Interviewer: The target is a winged helix-turn-helix domain-containing protein from Bacteroidales: MIKNEIGLSAGDLYSLLSQKGSLSLRKIGELTRNKESVIYLTIGWLLRENKISVIEQNGEWVFELKESLSNIYY

The starting antibody Fv, with its heavy and light chains each numbered sequentially, is: VH: EVQLQQSGVELVRAGSSVKMSCKASGYDFTEHEMNWVKQRPGQGLEWIGYNLPIIDHTTYNEKFKGKTTLTVDKSSNTAYMQLRSLTSEDSAVYFCARWNSPDRSRQLDYWGQGTTLTVSS VL: DIQMTQIPSSLSASLGDRVSISCRASQDIENELNWYQQKPDGTIKLLIYFASNLESGVPSRFSGSGSGTDYSLTISNLEQEDIATYFCQQSYGDRFTFGGGTKLEIK

Designer: Every structure and binding effect discussed here is predicted rather than measured.

Interviewer: The first step puts aspartate in place of light Ser91 and tryptophan in place of light Tyr92. What does that do to the strength of the complex?

Designer: It greatly weakens the predicted complex. In CDR-L3, Ser91 has no consistent target contact, while Tyr92 rests against the target's Lys35 and hydrogen-bonds to it through its own backbone. The variant cannot be placed reliably, so neither edit can be singled out. The start remains the running best.

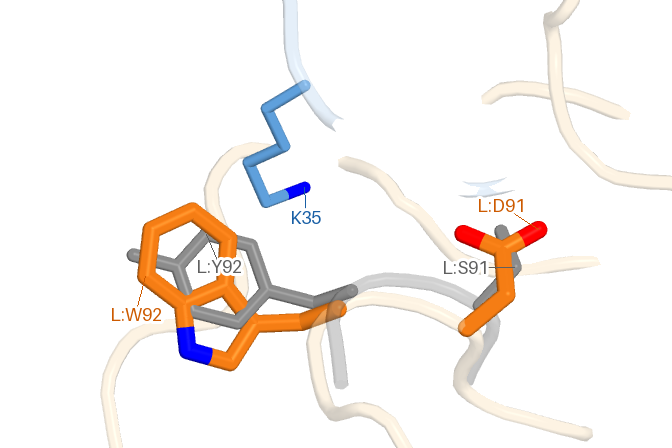
Light Trp92 and Asp91 are overlaid on the earlier pose with target Lys35, with old side chains gray, new ones orange and target residues blue. The close-ups each come from a single predicted structure, whose polar contacts are dashed; the text goes by what most predictions agree on, which may be fewer bonds.

Interviewer: Is tryptophan in place of light Tyr92, with serine in place of light Phe96, an improvement or a regression?

Designer: A predicted improvement, and both edits carry forward. Trp92 keeps the tyrosine's contacts. Ser96 hydrogen-bonds to target Arg33, where phenylalanine only packed, and a polar partner may suit that charged group better, though the edits share the credit. Elsewhere, heavy Arg104 gains a salt bridge with target Glu36, and heavy Arg106 settles against Arg33.

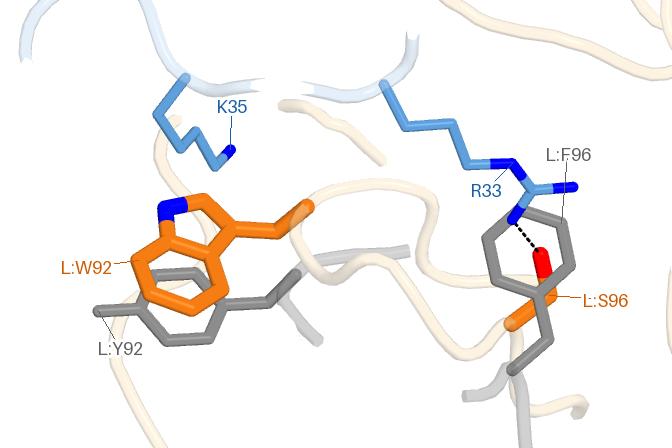
Light Trp92 and Ser96 are shown with target Arg33 and Lys35.

Interviewer: With methionine in place of heavy Leu52, does the antibody bind more tightly?

Designer: No, predicted binding is far weaker, and leucine stays. This CDR-H2 residue only grazes target Leu8 and Leu31, yet methionine leaves no dependable binding arrangement. Such slight contacts don't explain so large a loss.

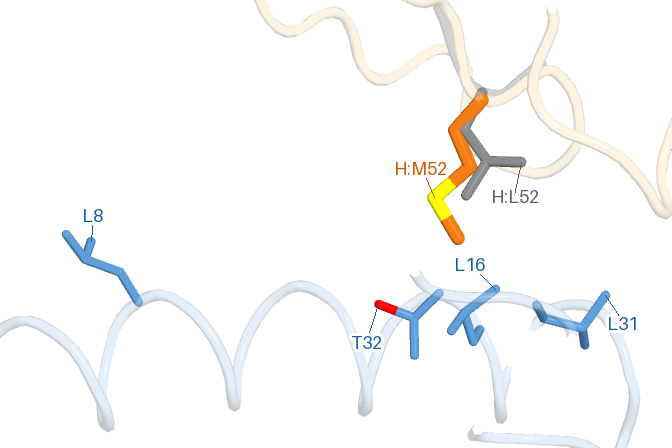
Methionine in place of heavy Leu52 is shown with target Leu8, Leu16, Leu31 and Thr32.

Interviewer: Would you label histidine in place of light Asp94 a gain, a loss or neutral?

Designer: A large predicted loss, so it is dropped. Asp94, in CDR-L3, lies against target Ile6, and its backbone hydrogen-bonds to target Arg33. With histidine, the antibody's placement becomes uncertain. The loop may depend on aspartate's small size or negative charge.

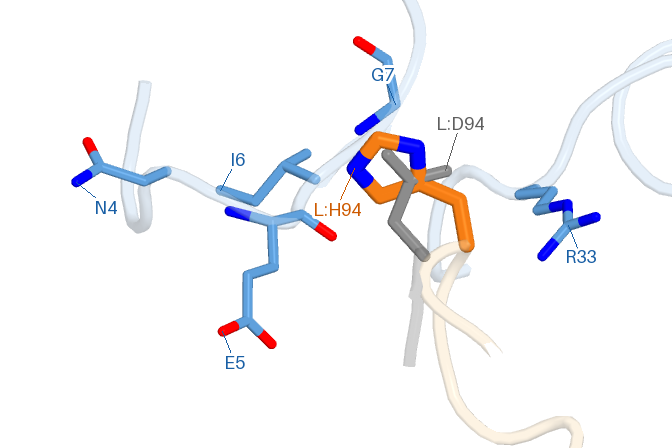
Light His94 is overlaid on the earlier pose with target Asn4, Glu5, Ile6, Gly7 and Arg33.

Interviewer: Does leucine in place of light Asp94 outperform the running best?

Designer: No, it is predicted to underperform. The antibody sits differently, with leucine against target Asp12 and Leu16 instead of Ile6 and Arg33. Both histidine and leucine add bulk and remove the negative charge, so either property could matter. Asp94 stays.

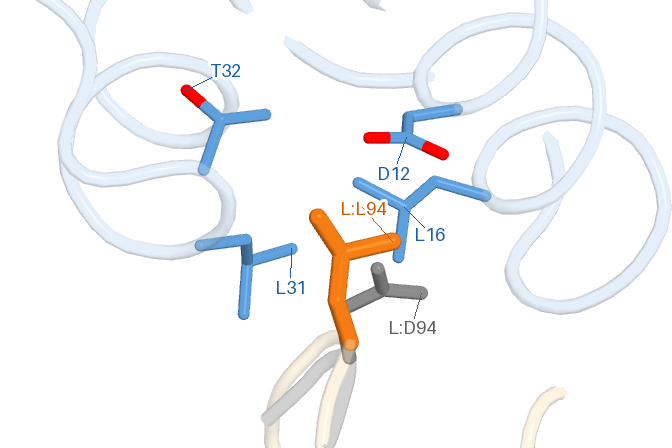
Light Leu94 is shown with target Asp12, Leu16, Leu31 and Thr32, with the old binder overlaid on the new pose.

Interviewer: What does lysine in place of heavy Asn35 do to the complex?

Designer: It weakens it sharply in the prediction and is not kept. Asn35, in CDR-H1, hydrogen-bonds to target Arg33, and the lysine variant has no trustworthy structure for the complex. A longer, positive side chain plausibly crowds and repels that arginine.

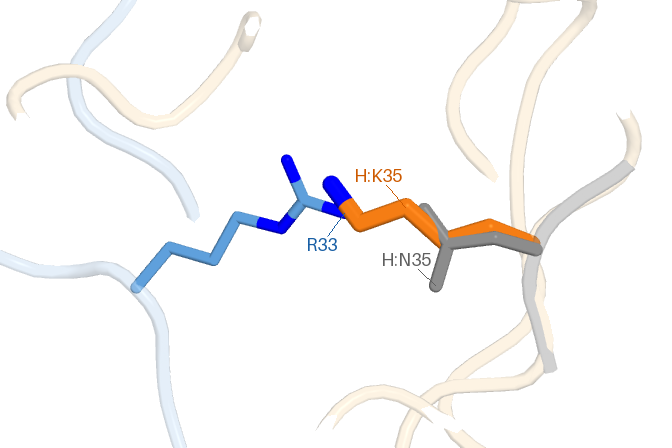
Heavy Lys35 is overlaid on the earlier pose with target Arg33.

Interviewer: Take tryptophan in place of heavy Ile55 and glutamate in place of heavy Trp99. Improvement or regression?

Designer: A large computed regression, so neither carries forward. Ile55, in CDR-H2, nestles against the target's Leu8, Asp12, Ser15 and Leu16, while Trp99, in CDR-H3, leans on target Arg33. No clear binding mode emerges for the variant. Added bulk at 55 or lost aromatic packing at 99 could be responsible.

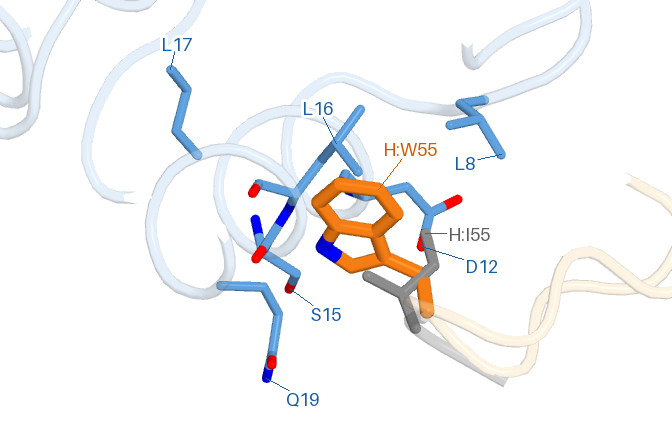
Heavy Trp55 is overlaid on the earlier pose with target Leu8, Asp12, Ser15, Leu16, Leu17 and Gln19.

Interviewer: Does lysine in place of heavy His57 make binding tighter?

Designer: Yes, modelled binding is tighter, and this becomes the running best. The CDR-H2 histidine rests against target Leu8, whereas lysine lies along target Asp12 and forms a salt bridge with it. Reaching that helix's negative charge seems to outweigh the loss of Leu8 packing, both here and at heavy Ile55.

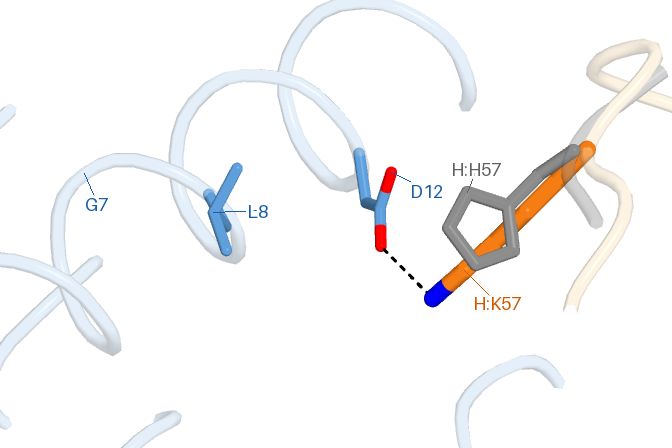
Lysine in place of heavy His57 is shown with target Gly7, Leu8 and Asp12.

Interviewer: Is threonine in place of heavy Tyr50 a gain, a loss or neutral?

Designer: A large predicted loss, so tyrosine stays. This CDR-H2 residue packs against target Arg33, which threonine hardly reaches, and the antibody shifts. The broad ring probably supports the arginine in a way a short side chain cannot.

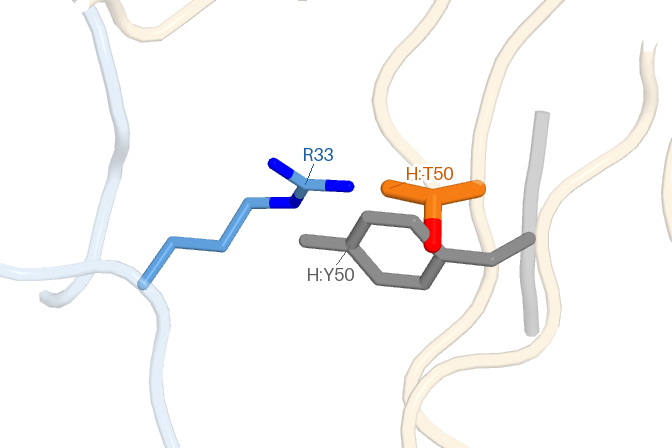
Threonine in place of heavy Tyr50 is shown with target Arg33.

Interviewer: Does asparagine in place of heavy Pro102, with tyrosine in place of light Glu30, outperform the running best?

Designer: No, it underperforms in the prediction, and both edits are dropped. Pro102, in CDR-H3, brushes the target's Glu30, while asparagine finds no lasting contact. Light position 30, in CDR-L1, has no consistent partner either way. Heavy Arg106 loses its packing against target Arg33, so proline may help shape CDR-H3, but the two edits aren't separated.

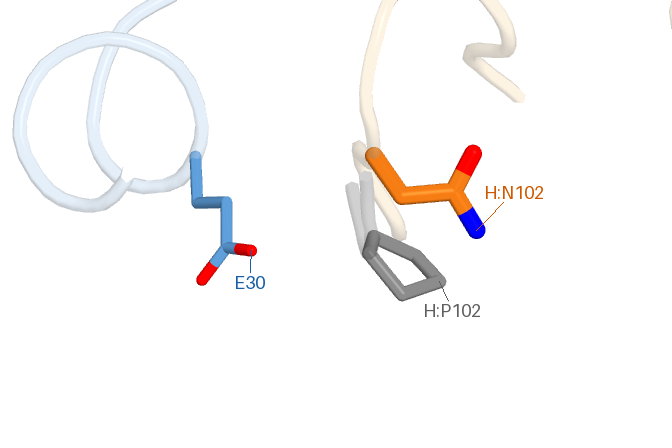
Asparagine in place of heavy Pro102 is shown with target Glu30.

Interviewer: On the heavy chain, what happens to the complex with tryptophan in place of Leu52, glutamine in place of Arg104 and valine in place of Arg106?

Designer: It is predicted to weaken greatly, and none is kept. Leu52 only skims target Leu31, but the CDR-H3 arginines do more. Arg104 forms a salt bridge with target Glu36, and Arg106 hydrogen-bonds to the backbone of target Arg33 and Asn34. The variant's placement is unresolved. Glutamine lacks the charge and valine the hydrogen-bonding side chain, though tryptophan could also hurt, given methionine's result at 52.

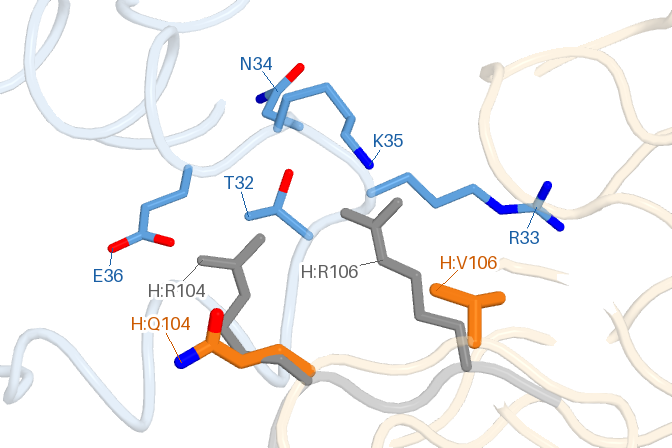
Heavy Val106 and Gln104 are overlaid on the earlier pose with target Thr32, Arg33, Asn34, Lys35 and Glu36.

Interviewer: Is aspartate in place of light Ser91, now alone, an improvement or a regression?

Designer: Neither; predicted binding is on par, so serine stays. Where serine has no regular partner, aspartate forms a salt bridge with target Arg33. Heavy Trp99 and Arg104 also gain packing against target Thr32 and Gly29, respectively. The cost of burying a charge may cancel the benefit. Asp91 with Trp92 fares far worse in the first step, so the background seems to matter, perhaps the residue at light 96.

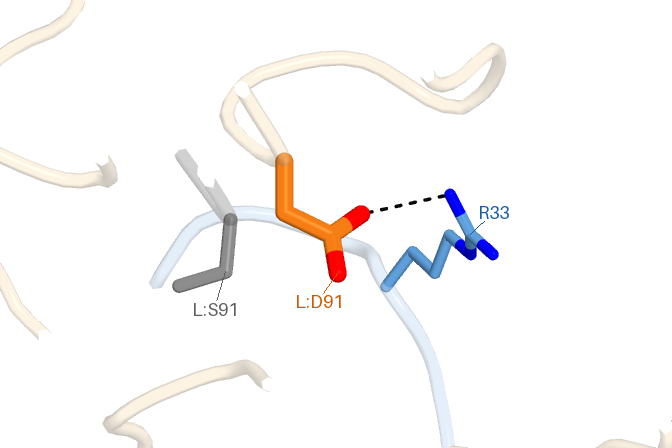
Aspartate in place of light Ser91 is shown with target Arg33.

Interviewer: Is binding tighter with serine in place of heavy Asp103, methionine in place of heavy Arg106 and glutamate in place of light Asp94?

Designer: No, it is expected to be far weaker, and the running best stands. Serine removes a negative charge near target Glu30, and methionine a positive one near target Lys35. But methionine, though still against target Arg33, loses the hydrogen bonds to the target's backbone. Glu94 keeps its own backbone bond to Arg33 and adds packing. The lost bonds may outweigh the relieved repulsion, although the other replacements at light 94 also fare poorly.

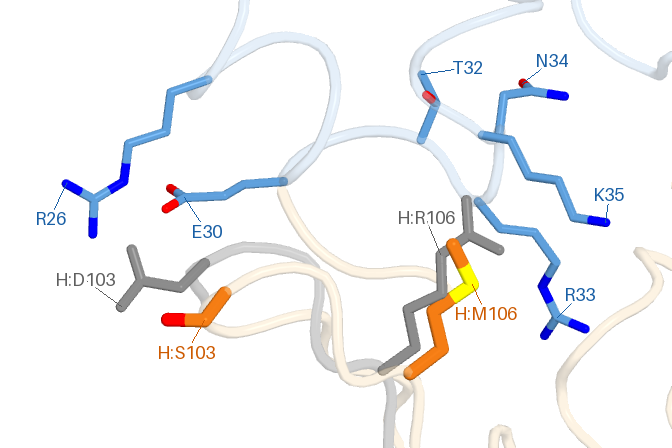
Heavy Met106 and Ser103 are shown with target Arg26, Glu30, Thr32, Arg33, Asn34 and Lys35.

Interviewer: Consider valine in place of heavy Ile54, tyrosine in place of light Glu32 and aspartate in place of light Ser96. Gain, loss or neutral?

Designer: A predicted gain, and all three carry forward. Valine, in CDR-H2, keeps contact with target Gln19 but gives up Leu16 and Lys20. Tyrosine, in CDR-L1, loses the salt bridge to target Lys35, and light Trp92 loses its backbone bond to that lysine. However, Asp96 turns a hydrogen bond with target Arg33 into a salt bridge, heavy Trp99 spreads onto target Leu31 and Thr32, and heavy Arg104 meets target Gly29. The new charge pair is a plausible cause, but no variant isolates it.

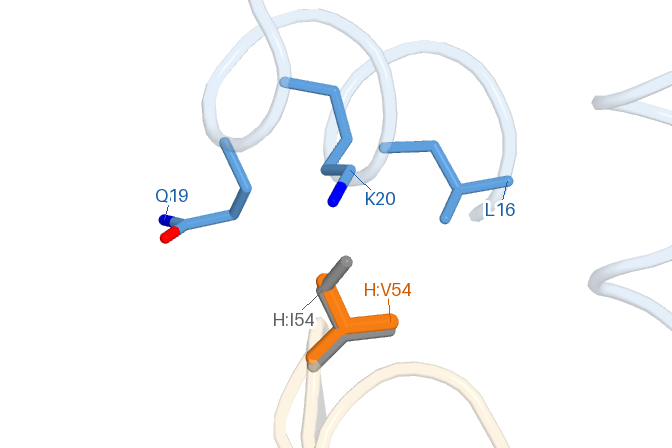
Valine in place of heavy Ile54 is shown with target Leu16, Gln19 and Lys20.

Interviewer: Does arginine in place of heavy Ser101 outperform the running best?

Designer: No, its computed binding is weaker, so serine stays. Ser101, in CDR-H3, sits against target Glu30. Arginine instead hydrogen-bonds to the backbone of target Gly29, Thr32 and Asn34. Meanwhile, heavy Trp99 loses its packing with target Leu31, heavy Asp103 its backbone bond to Glu30, and heavy Arg104 its packing with Gly29. The long side chain apparently makes its bonds at its neighbors' expense.

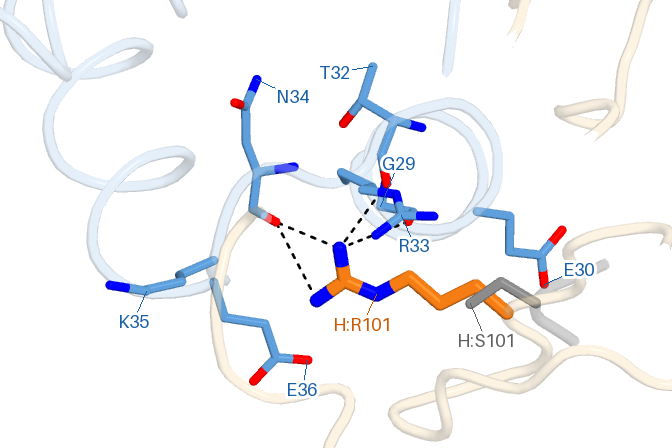
Arginine in place of heavy Ser101 is shown with target Gly29, Glu30 and Thr32 through Glu36.

Interviewer: Which design is best overall?

Designer: The one with heavy Val54 and Lys57 and light Tyr32, Trp92 and Asp96: VH: EVQLQQSGVELVRAGSSVKMSCKASGYDFTEHEMNWVKQRPGQGLEWIGYNLPVIDKTTYNEKFKGKTTLTVDKSSNTAYMQLRSLTSEDSAVYFCARWNSPDRSRQLDYWGQGTTLTVSS VL: DIQMTQIPSSLSASLGDRVSISCRASQDIENYLNWYQQKPDGTIKLLIYFASNLESGVPSRFSGSGSGTDYSLTISNLEQEDIATYFCQQSWGDRDTFGGGTKLEIK

It is predicted to bind far better than the start, with moderate confidence in the modelled interface.

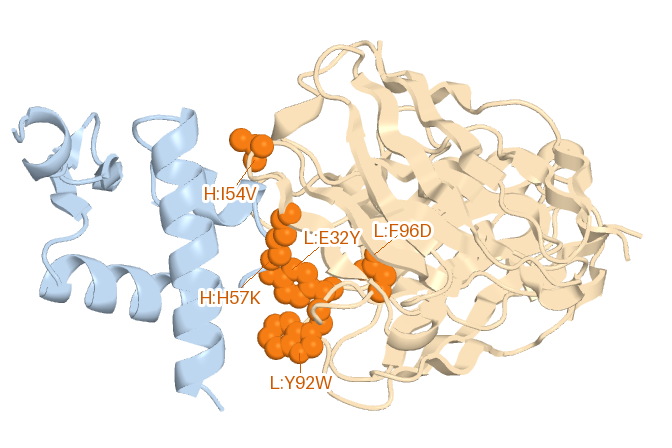
The whole final complex shows the target in pale blue and the binder in pale orange, with side chains that differ from the start as orange spheres.

Interviewer: What does this target want from a binder?

Designer: The predictions favor surrounding the target's loop residue Arg33 with aromatic rings at heavy 50 and 99, acids at heavy 33 and light 96, and a neutral hydrogen-bonding partner at heavy 35. Around that center, the best design uses heavy Arg106 to hold the loop's backbone and light Trp92 to pack against target Lys35.

On the target's helices, they favor complementary charges: heavy Lys57 for Asp12, heavy Arg104 for Glu36 and, though it is never varied, heavy Glu31 for Lys20 and Lys27. Compact hydrophobic residues at heavy 54 and 55 supply packing there.

They argue against putting a positive charge at heavy 35, shrinking heavy Tyr50, crowding heavy 101 with arginine, or replacing heavy Leu52 or light Asp94. An added salt bridge or hydrogen bond does not guarantee better predicted binding, so weigh it against what the neighboring residues lose.